The antibody Fv studied here covers a patch of the ribosomal processing cysteine protease Prp, from Oscillospiraceae, where a helix runs through a short loop into a strand. The helix end and loop are acidic, while the strand and the nearby N-terminus carry lysines. All structures and effects on binding come from computer prediction, and none has been measured.

Target sequence: MKLNAVFEQQDGLYVSAAVSGHAEYESGSEEGMILCAAVSSAMQLTCNTLTECFGAAVSIIENPASDAQNLLSFRLDSPDSVQSELLHGLLIHLQVLAEDYDGMMSVKVRRV

Starting design: VH: EVKLQESGGGLVQPGGSLKLSCATSGFDFDDWTMYWVRQTPEKRLEWVAYISQNGGRIYYPDTVKGRFTISRDNAKNTLYLQMSRLKSEDTAMYYCARHRGPRTGFYWGQGTTVTVSS VL: DIVLTQSPSSLSASLGDTITITCHASQNINIYLSWYQQKPGNIPKLLIYKASTLQTGVPSRFSGSGSGTGFTLTISSLQPEDIATYYCQQLNKRPYTFGGGTKLEIK

In silico complex, binder last:
């Protein structure tokens, strides 16, 4: 089991970030719990910065068709370049985390 | 099943160049940091390079920095090592490697031999 | 880079003996040390990870211990197939480095 982070781009702008799955795999390891907490914190920080500092309108992404849990996931209702760069920063952060936890998290960008 | 298969080794003169490839299968290649490790004739294991999942972060020891270039093609599930200005001390078996999981060690390829000799 | 120092560099022992190989890390690596066996002509084979966890399929006569900077691989009841070079590897911090190896021969 691993975390799956997916960022969507539309017209050159990042528009959403979603994370699903489980990082706690074998034995209930400390690494899995730490990764899950770190990713959740990063998602929360980015979402709060968007809404509370930049006044962005966001919608929460639900995962109704999957057995995998969603971590906090969200979409920009009206993306602009500043909001897109905040998602880009989140993307970079999750990519660095994935390097420290190889095999436990996948980070992908998808054009929509 | 995780498979790593190196190729492109051979005999080369000092100052020459060689490009190694590692074809992979049995896993989602773009989810993994990839490594080149070499084993010298004296049987020492030395890291040679590693490259992040998307290719954005690349690392070398001083002994090869500026001479070797690691790269990856995620569409082809293939890792590369371009070696230039080769020296006799670069003679080794070159392994492609990937993590087995968090902090558990490597899966190793079969290796490809590079011999740098006049 | 984290330096791993293995001792001894070579070892000769009799069938049925118990032997130990040590690996010293230049800084704290927690329990994130793995041991490999490499037989002549073969690729390295993982024996032990996270200091003491036996890889699936590895005989129980292999065991590992240690934490921090000092680690030990123990092989009991030596068998002819144990002729190999043994390496430690740290996986605490990239770059993941290797010990110098211990060549085991059986008299």
């Amino acid at each position: 089991m691993k975390l799956n982070a997916v960022f969507e781009q539309q017209d050159g702008l990042y528009v959403s970030a979603a994370v699903s799955g489980h990082a706690e795999y074998e034995s209930g390891s400390e690494e899995g719990m730490i990764l899950c907490a770190a990713v959740s914190s990063a998602m929360q920080l980015t979402c709060n910065t968007l809404t509370e500092c930049f006044g962005a309108a966001v919608s929460i992404i639900e995962n109704p068709a999957s057995d995998a849990q969603n971590l906090l996931s969200f979409r920009l209702d009206s993306p602009d370049s500043v909001q897109s760069e905040l998602l880009h920063g989140l993307l970079i952060h999750l990519q660095v985390l994935a390097e420290d936890y190889d095999g436990m998290m996948s980070v992908k960008v998808r054009r929509v | 099943e995780v498979k790593l298969q190196e190729s492109g080794g051979g005999l080369v003169q000092p100052g020459g160049s060689l490009k190694l490839s590692c074809a992979t299968s049995g896993f989602d290649f773009d989810d993994w940091t990839m490594y080149w490790v070499r084993q010298t004739p004296e049987k020492r294991l030395e890291w040679v390079a590693y490259i992040s999942q998307n290719g954005g972060r690349i690392y070398y020891p001083d002994t090869v920095k500026g001479r070797f270039t690691i790269s990856r093609d995620n569409a082809k599930n293939t890792l590369y090592l371009q070696m230039s200005r080769l020296k006799s001390e670069d003679t080794a078996m070159y392994y492609c490697a990937r993590h087995r999981g968090p902090r558990t060690g490597f899966y190793w390829g079969q290796g490809t031999t590079v011999t740098v000799s006049s | 880079d984290i330096v791993l120092t293995q001792s001894p560099s070579s070892l000769s022992a009799s069938l049925g003996d118990t032997i130990t190989i040590t690996c010293h890390a230049s800084q704290n690596i927690n329990i994130y040390l793995s041991w490999y066996q490499q037989k002549p002509g073969n690729i390295p084979k993982l024996l032990i990870y996270k200091a003491s966890t036996l890889q699936t399929g590895v005989p129980s006569r292999f065991s590992g211990s240690g934490s921090g900077t000092g680690f030990t691989l123990t092989i009991s009841s030596l068998q002819p197939e144990d002729i190999a070079t043994y390496y430690c590897q740290q996986l605490n911090k990239r770059p993941y480095t290797f010990g110098g190896g211990t060549k085991l021969e059986i008299k």

Heavy and light residues are numbered sequentially along each chain. Each round mutates the working design, the best so far, and is compared with it.

## Round 1: A CDR-H1 aspartate

Heavy D30G removes a side chain that forms a salt bridge with target K108. Predicted affinity is essentially unchanged, and the starting design stays. Glycine makes no steady contact, so this bridge seems to contribute little on balance.

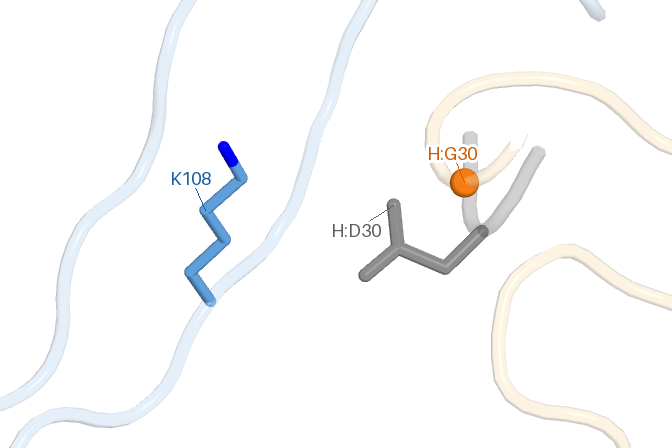
Heavy D30G beside target K108, with the old side chain in gray, the new in orange and the target in blue. Only one of the repeated predictions is pictured each time, with dashes for its possible hydrogen bonds; the text goes by what most predictions agree on, which may be fewer bonds.

## Round 2: Shorter polar side chains

In heavy T33S+Q53S with light R94T, all three original residues bond to target D102. Heavy Q53 also reaches the backbone of target A98, while light R94 binds target D100 and the backbone of E99.

The predicted loss is large. No reliable pose emerges, perhaps because several partners of the acidic loop are shortened at once.

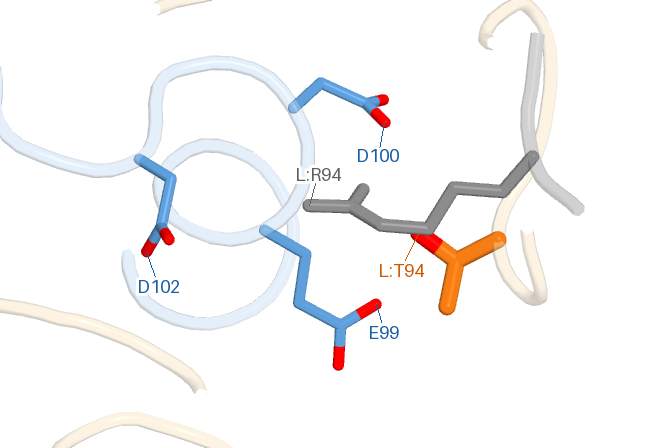
Light R94T with target E99, D100 and D102.

## Round 3: CDR-H1 and CDR-H2

Heavy D28S+D31Y+S52R replaces D28, which grazes target K2; D31, which bonds to target K2, S106 and K108; and S52, which rests against target E99.

Predicted affinity decreases sharply, and the binder cannot be placed with confidence. Lost negative charge near the lysines or added bulk could be responsible.

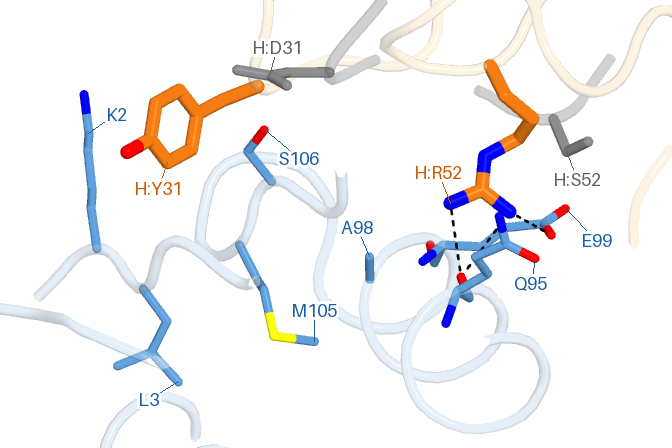
Heavy D31Y+S52R amid target residues including K2, E99 and S106.

## Round 4: A longer acid

Heavy D28E lengthens the residue that grazes target K2. Predicted affinity increases, and this becomes the working design. The glutamate also only brushes K2, so the contacts do not explain the gain.

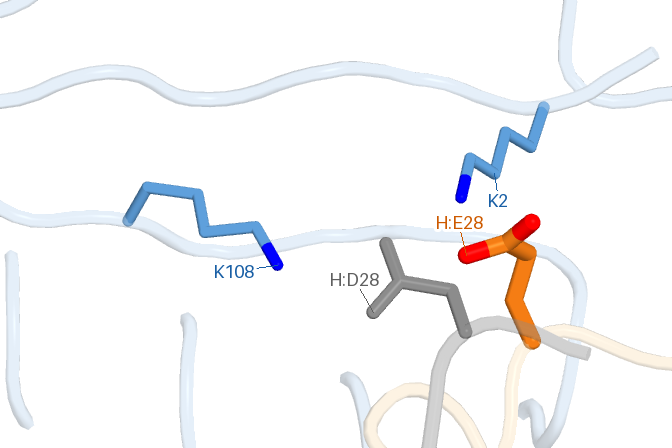
Heavy D28E near target K2 and K108.

## Round 5: A CDR-H3 glycine

Heavy G101H adds a ring where glycine scarcely meets target Y25. Predicted affinity holds about level, and the mutation is not kept. Histidine skims target S29, E31 and M104, while heavy H99 trades packing on target D102 for a hydrogen bond. There seems to be room here, but little to grip.

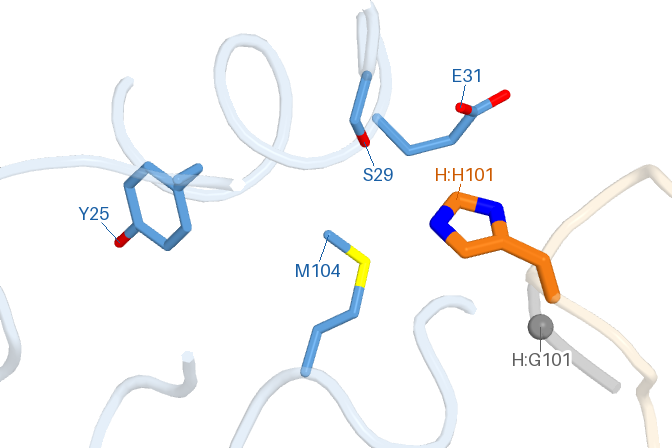
Heavy G101H with target Y25, S29, E31 and M104.

## Round 6: CDR-H2 and CDR-L1

Heavy Q53S+G56R comes with light I29V. Only heavy Q53 has steady contacts, bonding to target A98 and D102 and lying against E99.

A large predicted loss follows, with no dependable pose. Serine may be too short to replace the glutamine, though the other mutations could contribute.

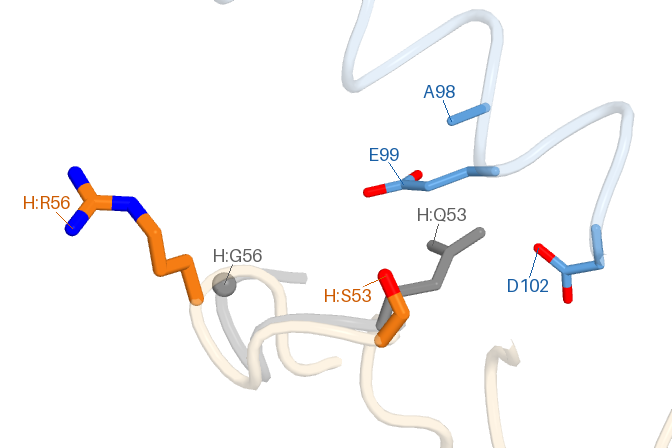
Heavy Q53S+G56R near target A98, E99 and D102.

## Round 7: Three polar contacts

Heavy D31S+Y50W+R57P alters the salt bridge from D31 to target K2, along with the hydrogen bond from Y50 and the salt bridge from R57 to target E99.

Predicted affinity decreases. Heavy S31 hydrogen-bonds to target K2 and G103, and heavy E28 now pairs with K2, but neither tryptophan nor proline bonds to target E99. Leaving that carboxylate without these partners is a likely cost.

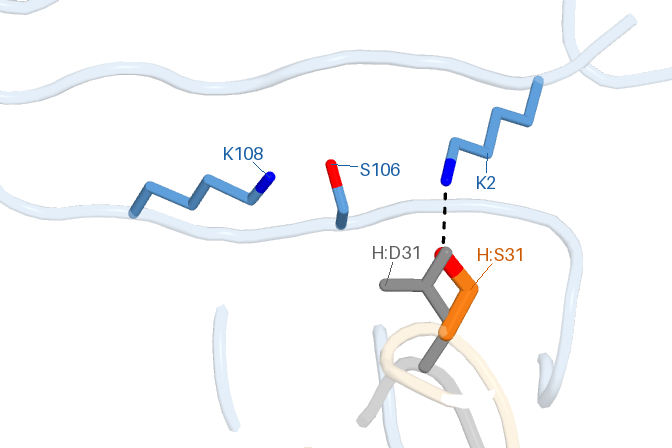
Heavy D31S with target K2, S106 and K108.

## Round 8: A CDR-L3 arginine

Light R94N replaces an arginine that pairs with target D100 and bonds to the backbone of target E99. The result is a predicted loss. Asparagine makes no steady contact, and heavy S52 stops packing on E99. This lone mutation suggests that the acidic loop favors arginine's reach and charge.

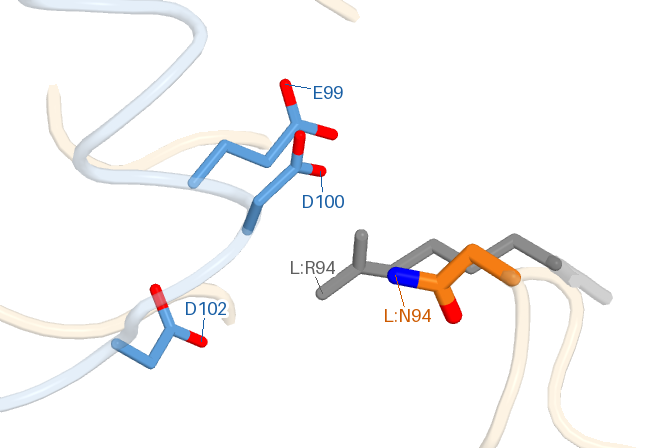
Light R94N with target E99, D100 and D102.

## Round 9: Across the heavy loops

Heavy D31E+R57F+P102V changes the salt-bridge partners of target K2 and E99, plus a proline nestled against target Y25, Y101 and M104.

Here predicted affinity decreases. Heavy E31 keeps the K2 bridge, and valine still meets target Y101 and M104. Phenylalanine lies against target V96 and E99, but such packing probably cannot replace a charge pair.

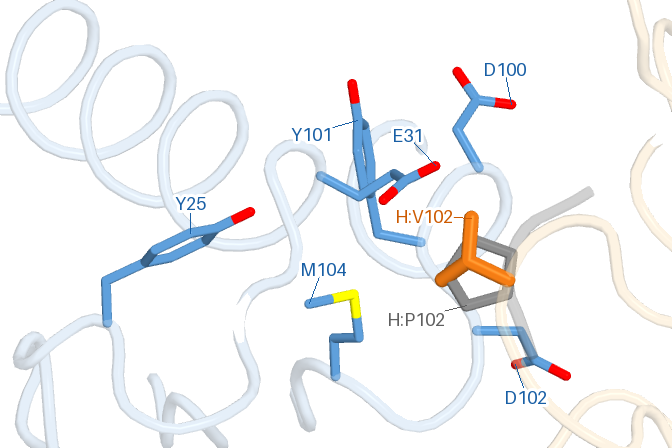
Heavy P102V among target residues including Y25, E31, Y101 and M104.

## Round 10: Facing the helix end

In heavy T33S+N54E+R57Y, the original T33 packs on target E99 and bonds to D102, N54 brushes target Q95, and R57 pairs with target E99.

The predicted loss is severe, and the pose is uncertain. Adding an acid while removing a base plausibly suits this negative surface poorly.

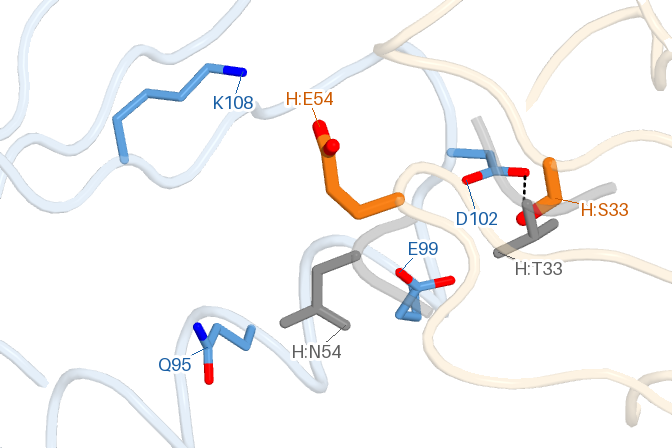
Heavy T33S+N54E with target Q95, E99, D102 and K108.

## Round 11: Around the target loop

Heavy W32H+Q53K+R100M replaces W32, which covers target D102 and G103; Q53, which bonds to target A98 and D102; and R100, which has no steady contact.

Predicted affinity decreases steeply. Lysine bonds to the backbone of target A98 and M105 but only packs on D102. The smaller histidine loses target G103, and heavy H99 stops packing on D102. A looser hold on the loop may be the cause.

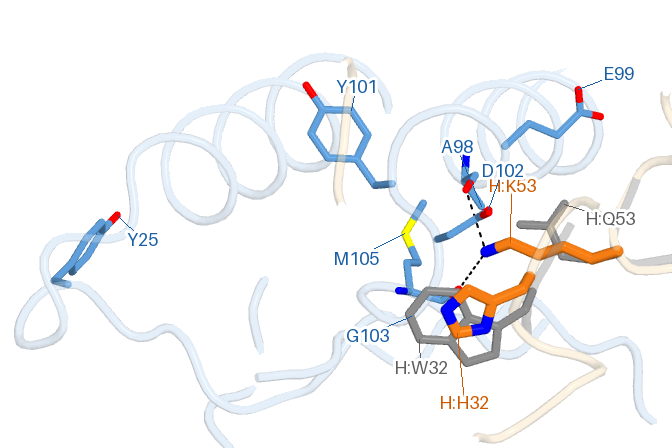
Heavy Q53K+W32H with target residues including A98, D102, G103 and M105.

## Round 12: Glutamine to leucine

Heavy Q53L puts a nonpolar side chain where glutamine bonds to target A98 and D102. This brings a predicted loss, even though heavy D31 picks up target S106 and K108. Leucine just grazes A98 and cannot hydrogen-bond through its side chain, which suggests that the glutamine's amide matters.

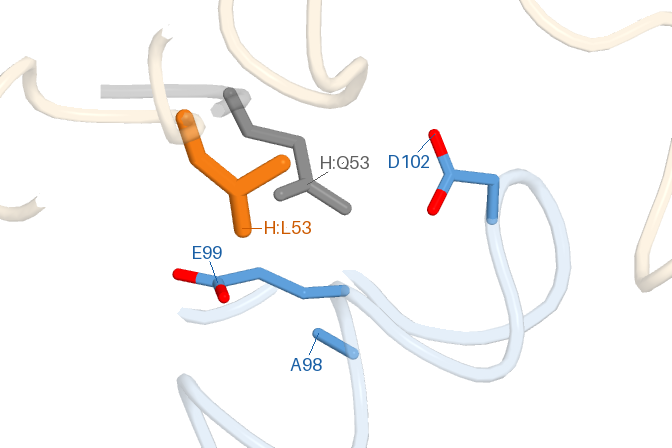
Heavy Q53L with target A98, E99 and D102.

## Round 13: Two aspartates and a histidine

Heavy D30E+D31S+H99L changes the residues that pair with target K108 and K2 and the histidine that rests on target D102.

Predicted affinity increases, and all three mutations join the working design. Heavy E30 packs on K108, S31 makes a backbone hydrogen bond with K2, and L99 still rests on D102. Elsewhere, heavy E28 bridges to K108, heavy Y35 bonds to D102, and heavy Q53 reaches the backbone of target V107, while heavy W32 and T33 give up loop contacts.

A better fit along the strand may explain the gain, but no single mutation can be credited. D31S also appears in round 7, where its companions may account for the predicted loss.

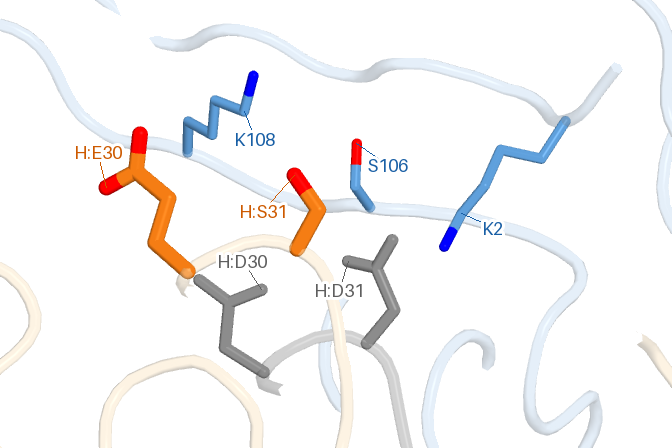
Heavy D31S+D30E with target K2, S106 and K108.

## Round 14: Two tyrosines and an isoleucine

Heavy Y35T+I58K comes with light Y32H. Heavy Y35 bonds to target D102, heavy I58 has no steady contact, and light Y32 grazes target E31.

A predicted gain makes this the working design. Neither new heavy residue holds the target, light H32 only grazes E31, and heavy R57 and light R94 shed some contact with target E99. The contacts leave the gain unexplained.

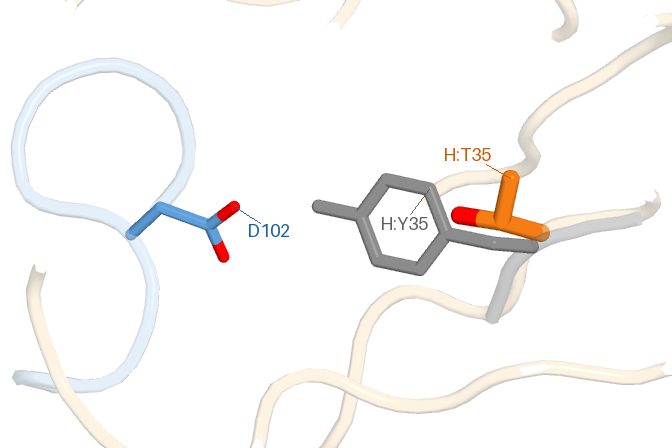
Heavy Y35T beside target D102.

## Round 15: Tyrosines and an alanine

Heavy W32Y+S52Y+R57A replaces W32, now lying against target K2; S52, which brushes target E99; and R57, which pairs with E99.

Predicted affinity decreases greatly, and the pose shifts. Heavy Y32 settles on target D102 and G103, and heavy Y52 on E99, while alanine makes no steady contact. Heavy E28 and E30 let go of target K108. Added bulk and the missing salt bridge may together displace the binder.

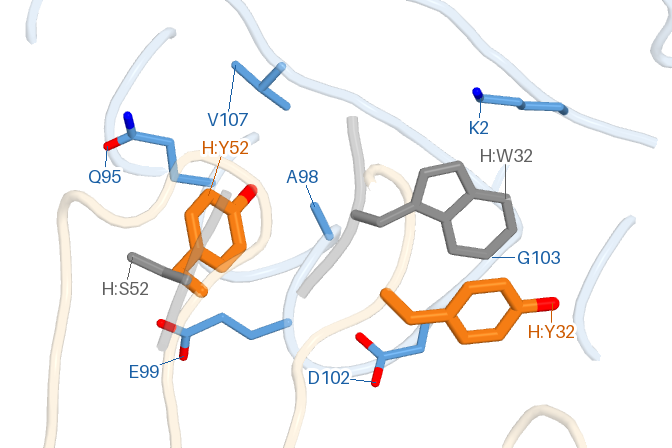
Heavy W32Y+S52Y among target residues including K2, E99, D102 and G103.

## Round 16: Moving charges

Heavy E30K accompanies light R94Y+Y96R. Heavy E30 lies against target K108, while light R94 and Y96 hold target D102 by a salt bridge and a hydrogen bond, respectively.

The outcome is a large predicted loss without a trustworthy pose. Arginine and tyrosine may not be interchangeable around D102, and the new lysine could repel K108.

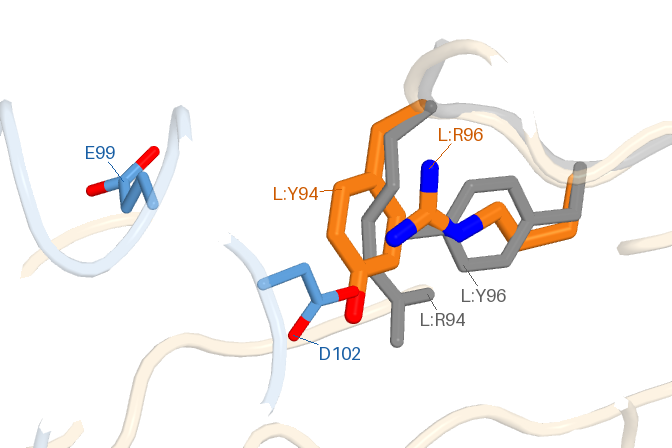
Light R94Y+Y96R laid onto the earlier design's pose, with target E99 and D102.

## Round 17: Two serines and an arginine

In heavy S31T+S52D+R57N, the original S31 makes a backbone bond with target K2, S52 brushes target E99, and R57 pairs with E99.

Predicted affinity decreases by a wide margin. The binder shifts and loses its contacts from heavy E28 and E30 to target K108. Threonine meets target K2 and G103, asparagine has no steady partner, and heavy D52 sits close to E99, where repulsion probably replaces attraction.

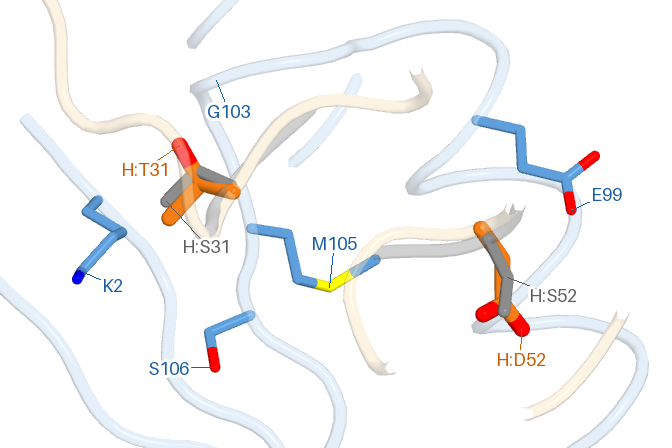
Heavy S31T+S52D, with the old binder laid onto the new pose, near target residues including K2, E99 and G103.

## The resulting design

The best design comes from round 14 and carries heavy D28E+D30E+D31S+Y35T+I58K+H99L with light Y32H. Its predicted affinity is far above the starting design's, and its interface is modelled with confidence.

Final design: VH: EVKLQESGGGLVQPGGSLKLSCATSGFEFESWTMTWVRQTPEKRLEWVAYISQNGGRKYYPDTVKGRFTISRDNAKNTLYLQMSRLKSEDTAMYYCARLRGPRTGFYWGQGTTVTVSS VL: DIVLTQSPSSLSASLGDTITITCHASQNINIHLSWYQQKPGNIPKLLIYKASTLQTGVPSRFSGSGSGTGFTLTISSLQPEDIATYYCQQLNKRPYTFGGGTKLEIK

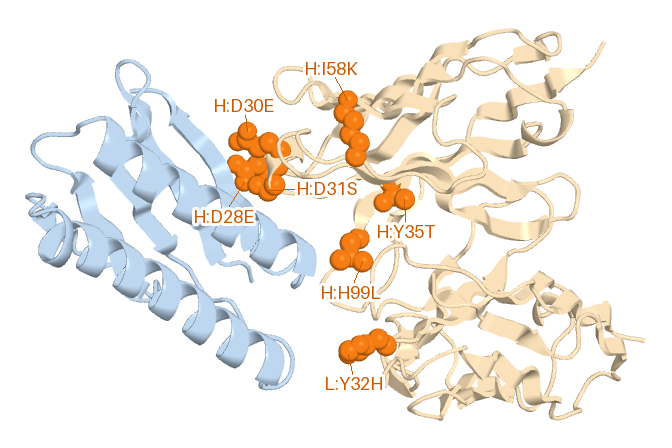
The whole final complex, with the target in pale blue, the binder in pale orange and the mutated side chains as orange spheres.

## What the target wants

The predictions favor positive and hydrogen-bonding side chains against the target's acids. Light R94 and Y96 hold target D102, heavy R57 and Y59 hold target E99, and heavy R103 pairs with target E31. Light R94 is supported by a single mutation. Every variant lacking heavy R57 shows a predicted loss, though each has other changes too.

Along the strand, the predictions favor glutamine at heavy 53, bonding to the backbone of target M105 and V107. Heavy E28 and E30 meet target K108, while a small heavy S31 and an aromatic W32 meet target K2. Heavy L99 and P102 provide nonpolar packing against target D102 to M104.

The predictions argue against shortening light R94 or making heavy Q53 nonpolar. Less certainly, since these changes come only in combinations, they disfavor bulk at heavy 52, acids near target E99, a lysine facing target K108, and removing several partners of target D102 at once.